# Mutating a minibinder against the C1q domain of HP-25

The target is the C1q domain of HP-25, a hibernation-associated plasma protein from the Siberian chipmunk, Tamias sibiricus.

Target sequence: SSRPKSAFAVKLSERPPEPFQPIVFKEALYNQEGHFNMATGEFSCVLPGVYNFGFDIRLFQSSVKIRLMRDGIQVREKEAQANDSYKHAMGSVIMALGKGDKVWLESKLKGTESEKGITHIVFFGYLLYGK

Starting binder, 86 residues: LPKRIILGVSYDDDEDVDYEEIKKFLDEFSEKQGLKAKVSVNGKRIRIVVSPKDPDEEPFEPGYMMAIIVALVDMDVIIEGLEKID

Predicted structure:
Amino acid sequence: SSRPKSAFAVKLSERPPEPFQPIVFKEALYNQEGHFNMATGEFSCVLPGVYNFGFDIRLFQSSVKIRLMRDGIQVREKEAQANDSYKHAMGSVIMALGKGDKVWLESKLKGTESEKGITHIVFFGYLLYGK
Amino acid sequence: LPKRIILGVSYDDDEDVDYEEIKKFLDEFSEKQGLKAKVSVNGKRIRIVVSPKDPDEEPFEPGYMMAIIVALVDMDVIIEGLEKID
């Protein structure tokens, strides 16, 4: 099919090292169109349309405070902490994007608490329909 | 955490969906992430079963389900249903 396509899923298996900047994900689970920039941690909208973005977090003896950003504006936030059992946390947002709009995740916590815990973050996005 | 996930998927008659591309993605994804993926086809319906290779040592990552769904949708597949098996 010639249907317009834009989708990605990326993974980080550690606490984000720097707060208040795009999280650079270390592994691409799916990035066929290359619209997610692995070097900068930013999704760049190539196809104007309505997108679903989300994140899925698994924690053990660690904590996160994550925000989803669109062109520098926070549009979603999630915080979670795990002690002696695994915790799962997730968030999502549906929003319209224009060409050139950027979407990314940031941490709001300094990366000083990760030595013994587990922090796994999956960030994903996909085009629902074009405009 | 579930011990396995079952995805029931299909595609429209007018979509040019390549089953071998789907299988290649699932094989590569599962190998890299320590999972097993079994795919069975009945006409235009595809059943995908995903589980950890070692369920006693590795929990099933919730984000992997979404990564698989995102990839399949990008390959013009319709998600018909999802089951979690403990």

The site spans several strands and adjoining loops of the target. Ala7, Leu29, Tyr30, Phe124 and Tyr126 offer nonpolar surface, while Arg3, Lys5, Lys11, Glu27, Asp56 and Arg58 supply charges. The starting binder meets this site mainly through helix 2 and its flanking loops, with further contacts from helix 1.

All effects on binding are estimated from modeled structures, and none has been tested experimentally.

## Trial 1: M75F

Binder Met75, in helix 2, only grazes target Tyr30. The predicted effect of phenylalanine here is negative, so the starting design remains the running best.

Phe75 finds no lasting partner. Although some contacts form elsewhere, others disappear, including that of binder Phe25 with target Tyr30. The rigid ring may disturb packing that flexible methionine allows.

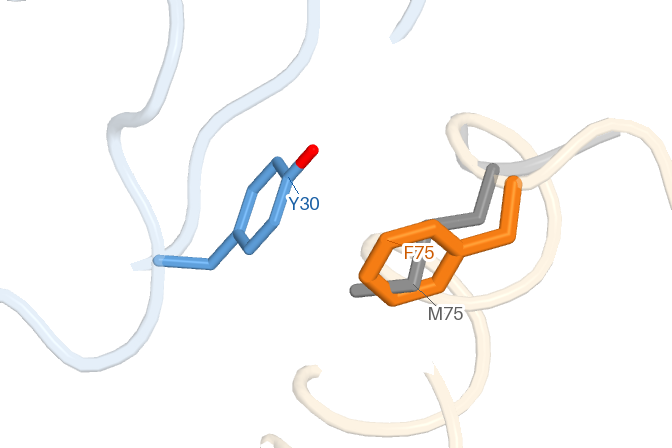
M75F beside target Tyr30, with the old side chain in gray, the new one in orange and target residues in blue. Dashes in these pictures mark polar contacts in a single prediction; the text follows the consensus of the predictions, so the two can differ.

## Trial 2: P62K

Binder Pro62 begins helix 2 and rests against target His88. Lysine is predicted to weaken binding greatly, and proline stays.

The mutant cannot be placed reliably on the target, so its contacts are unknown. Proline may help shape the start of the helix, and lysine would bring positive charge near target Arg58.

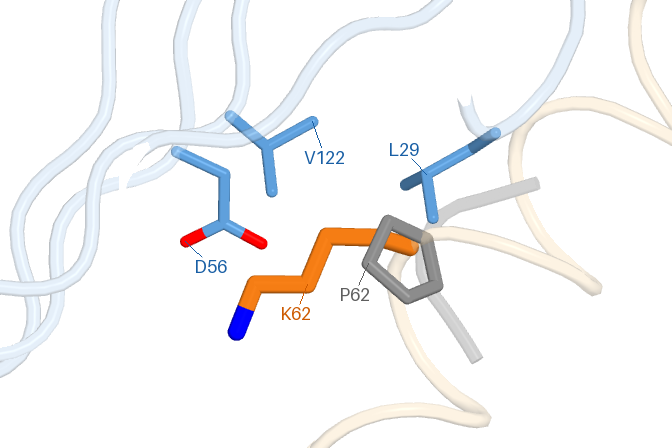
P62K with target Leu29, Asp56 and Val122, the old binder overlaid on the new pose.

## Trial 3: E15Y, P59L, Y64Q and D76Q

In the binder, Glu15 has no regular target partner, Pro59 brushes target Arg58, Tyr64 hydrogen-bonds to target Lys11, and Asp76 forms salt bridges with target Arg3 and Lys5. Predicted affinity is about the same after all four mutations, and none is kept.

Leu59 lies against target Arg58 and Tyr86, and Gln76 hydrogen-bonds to target Arg3, but Tyr15 and Gln64 hold nothing. New packing may offset the lost polar contacts, though the individual effects cannot be separated.

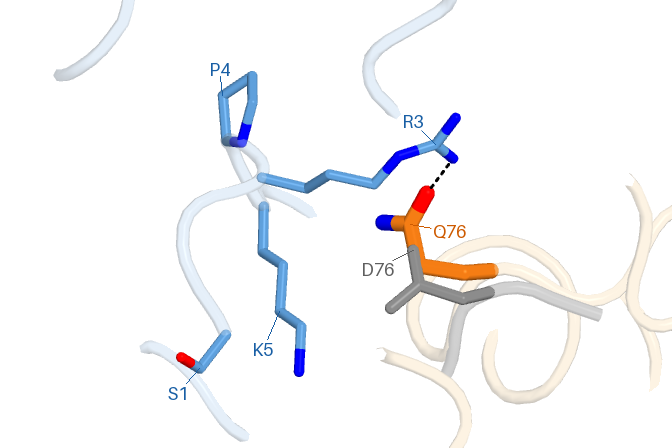
D76Q with target Ser1, Arg3, Pro4 and Lys5.

## Trial 4: E15H and G63W

Binder Glu15 is an unengaged loop residue, whereas Gly63 in helix 2 lightly touches target Asp56 and Val122. The pair brings a large predicted loss and is dropped.

No dependable binding arrangement emerges. Position 63 is the likelier cause, since tryptophan needs far more room than glycine, but this trial does not isolate it.

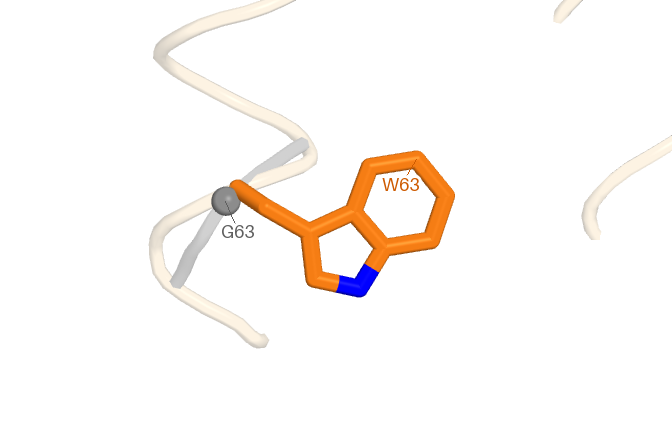
G63W, with the old binder superimposed on the new pose.

## Trial 5: Q33R and M66N

Binder Gln33 in helix 1 hydrogen-bonds to target Lys11 and Glu27, and Met66 in helix 2 leans on target Phe124. The double mutation is computed to be favorable and becomes the running best.

Arg33 forms a salt bridge with target Glu27 and lies along target Leu29. Asn66 retains the Phe124 contact while hydrogen-bonding to target Asp56. Each new side chain thus pairs with an acidic group while covering nonpolar surface, and either or both could account for the gain.

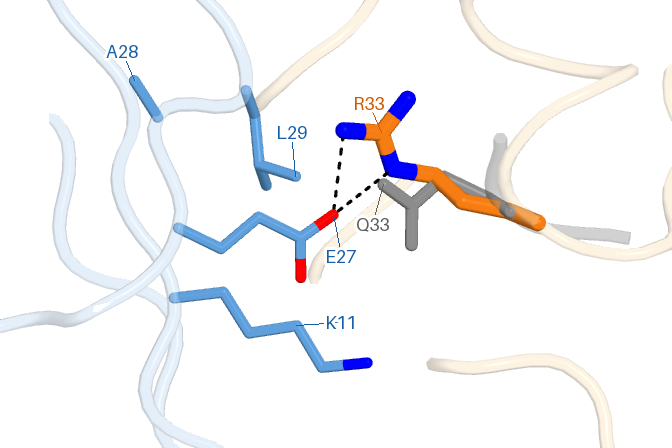
Q33R with target Lys11, Glu27, Ala28 and Leu29.

## Trial 6: E58G

Binder Glu58, in a loop, makes only marginal contact with target Arg58. With glycine, predicted affinity is slightly lower, so glutamate remains.

Gly58 does not engage the target, and binder Leu1 and Glu61 lose their packing against Arg58. A looser loop, or less negative charge near that arginine, could be responsible.

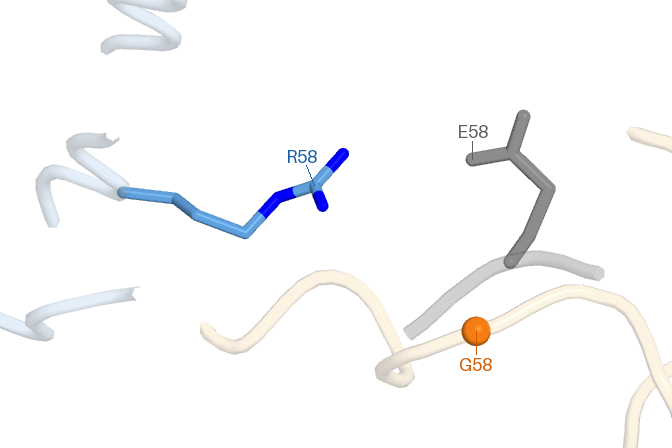
E58G beside target Arg58.

## Trial 7: L7Y

Binder Leu7 sits in strand 1 and makes no sustained contact with the target. Tyrosine is predicted to strengthen binding and joins the running best.

Tyr7 also stays off the target, while binder Leu1 loses contact with target Arg58 and Tyr86. The contacts do not explain this gain; an effect on the binder's own fold is possible.

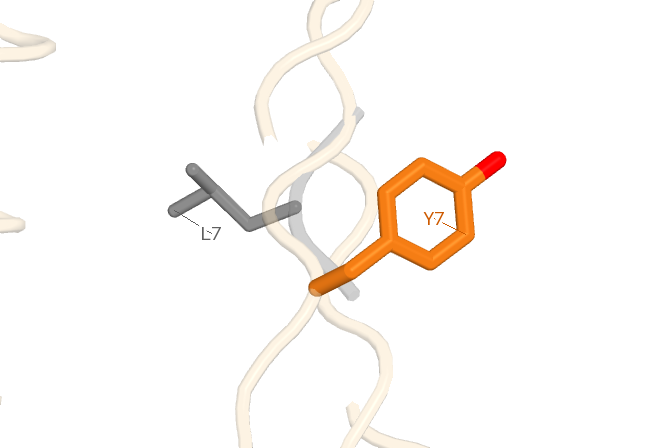
Close-up of L7Y in the binder.

## Trial 8: G63K

Binder Gly63, just within reach of target Asp56 and Val122, now changes alone. The predicted effect is strongly negative, and glycine is retained.

Again the binder has no trustworthy placement. Lysine might in principle pair with Asp56, yet both large residues tried here accompany large losses. This suggests that helix 2 approaches the target too closely to admit them.

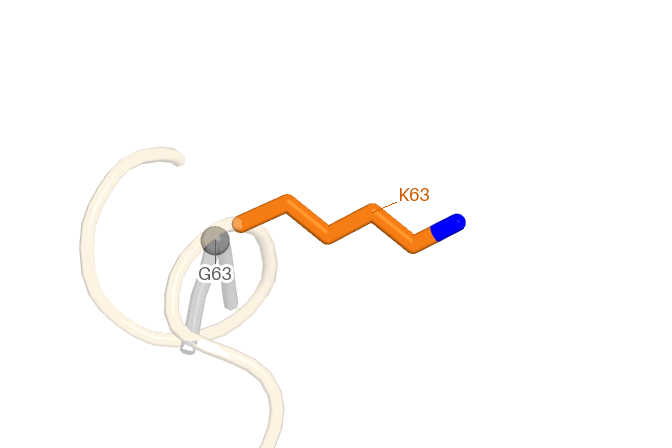
G63K, with the old binder laid over the new pose.

## Trial 9: R47K

Binder Arg47, in strand 3, has no consistent partner on the target. This charge-preserving mutation gives a slight predicted gain and is carried forward.

Lys47 is equally unengaged, and a backbone hydrogen bond from binder Val73 to target Arg3 disappears. Nothing in the contacts accounts for the improvement.

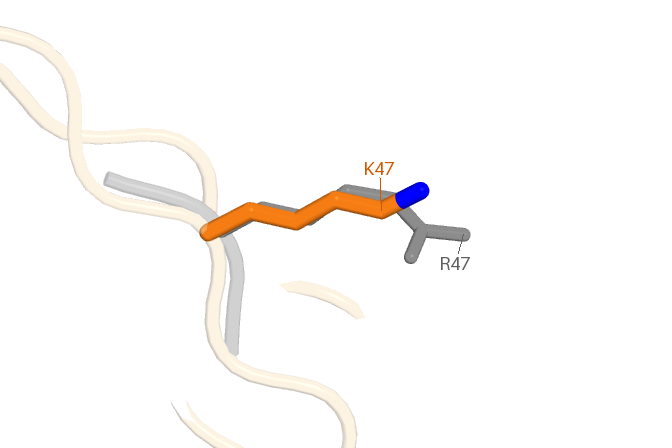
Close-up of R47K in the binder.

## Trial 10: Y11R, S40E, D56K and V70A

Binder Tyr11 rests on target Arg3, while binder Ser40 and Asp56 lie outside the interface. Val70, in helix 2, touches target Ala7, Phe8, Phe124 and Tyr126. The set is computed to be slightly favorable, and all four mutations enter the running best.

Ala70 keeps only Tyr126, which binder Ile69 now also reaches. Arg11 stays against target Arg3 despite their like charges, and Glu40 and Lys56 remain unengaged. Alanine may let the helix settle differently, but the contacts offer no clear explanation and no single mutation can be credited.

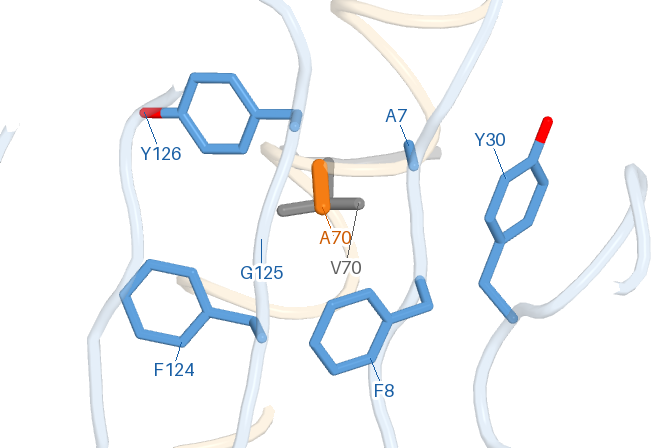
V70A with target Ala7, Phe8, Tyr30, Phe124, Gly125 and Tyr126.

## Trial 11: E31S, E61V, D74N and M75F

Binder Glu61 forms salt bridges with target Lys11 and Arg58 and hydrogen-bonds to His120. Binder Asp74 hydrogen-bonds to target Lys5, Ser6 and Tyr30, close to the like-charged Glu33. Binder Met75 skims target Lys5, and binder Glu31 has no partner. Together the mutations are predicted to weaken binding, and they are discarded.

Val61 loses all of glutamate's contacts, and neighboring Pro62 lets go of target Arg58 and His88. Asn74 preserves its hydrogen bonds and adds one to target Glu33, while contacts at Ser31 and Phe75 hardly change. Losing the Glu61 network is a plausible cause, although M75F is already unfavorable alone in trial 1.

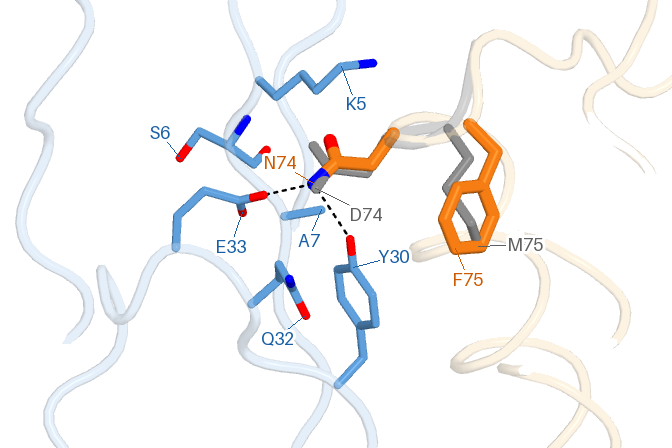
D74N and M75F with target Lys5, Ser6, Ala7, Tyr30, Gln32 and Glu33.

## Trial 12: V73W

Binder Val73, in helix 2, sits against target Tyr126. Tryptophan leaves predicted affinity essentially unchanged, and valine stays.

Trp73 spreads across target Tyr126, Leu127 and Leu128 and hydrogen-bonds to Arg3 and the Leu127 backbone, while binder Ile69 loses Tyr126. There appears to be room for bulk here, but added contacts need not add predicted affinity.

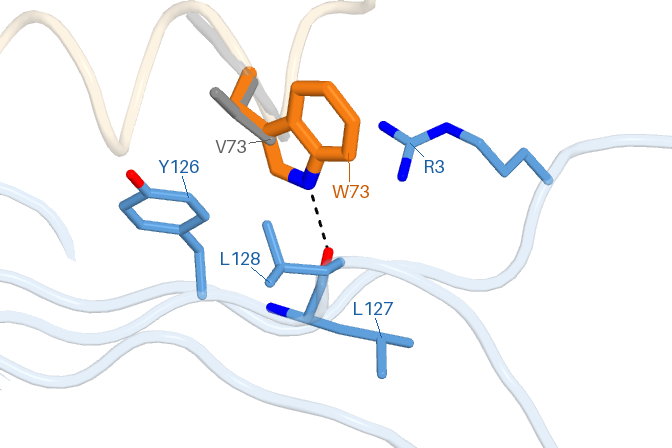
V73W with target Arg3, Tyr126, Leu127 and Leu128.

## Trial 13: A71V and D76Q

Binder Ala71 in helix 2 touches target Tyr30, and Asp76 in the following loop pairs with target Arg3 and Lys5. The predicted effect is roughly neutral, leaving the running best as it is.

Val71 still meets Tyr30, and Gln76 lies against Arg3 without either salt bridge. Binder Glu15 gains a salt bridge to target Arg3, which may compensate.

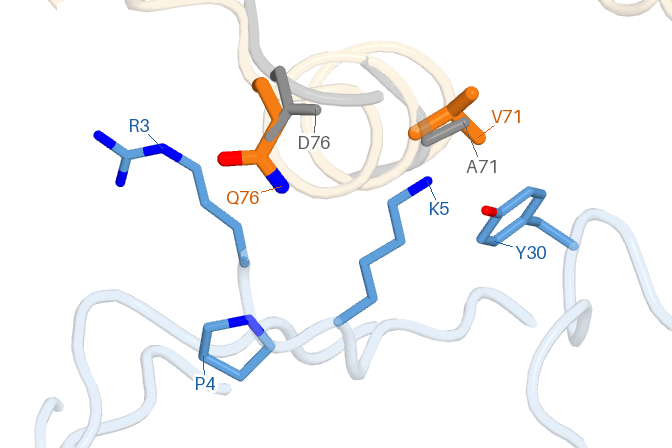
D76Q and A71V with target Arg3, Pro4, Lys5 and Tyr30.

## Trial 14: I69V

Binder Ile69, in helix 2, contacts target Tyr126. Shortening it makes little difference to predicted binding, and isoleucine is kept.

Val69 still reaches the same ring, so isoleucine's extra carbon seems to contribute little.

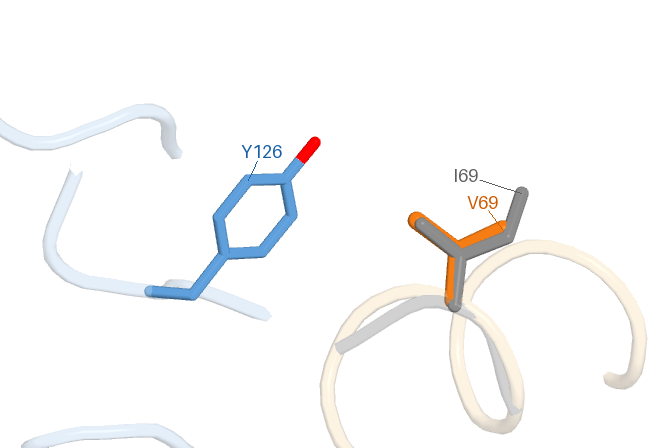
I69V beside target Tyr126.

## The final design

The overall best is the design from trial 10, carrying L7Y, Y11R, Q33R, S40E, R47K, D56K, M66N and V70A. Its predicted binding is far better than that of the start, and its interface is modeled with confidence.

Final sequence: LPKRIIYGVSRDDDEDVDYEEIKKFLDEFSEKRGLKAKVEVNGKRIKIVVSPKDPKEEPFEPGYMNAIIAALVDMDVIIEGLEKID

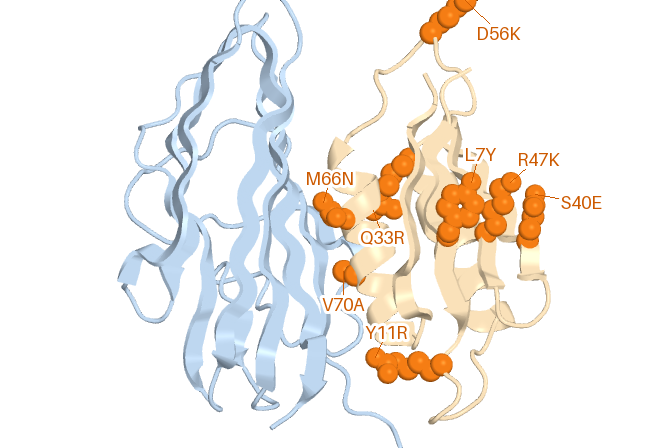
The final complex, with the target in pale blue, the binder in pale orange and side chains that differ from the start as orange spheres.

## What this target wants from a binder

The predictions favor a helix lying close against the target's strands. Nonpolar binder residues Ala67, Ile69, Ala70, Ala71 and Val73 cover target Leu29, Tyr30 and Tyr126, supported by Phe25 and Phe29 from helix 1. Binder positions 69, 71 and 73 appear to tolerate other nonpolar side chains.

Around that patch, the predictions favor complementary polar groups: binder Glu61 for target Lys11 and Arg58 and, tested only together, binder Arg33 and Asn66 for target Glu27 and Asp56. Binder Tyr64 and Asp74 add hydrogen bonds, while the Asp76 salt bridges seem replaceable in the combinations tried. Away from the interface, Tyr7 and, slightly, Lys47 are preferred for unclear reasons.

The changes to avoid in the binder, by these estimates, are above all a large residue in place of Gly63 or lysine in place of Pro62. Phenylalanine at 75 is also disfavored, as is, slightly, glycine at 58 and, probably, removing the negative charge at 61.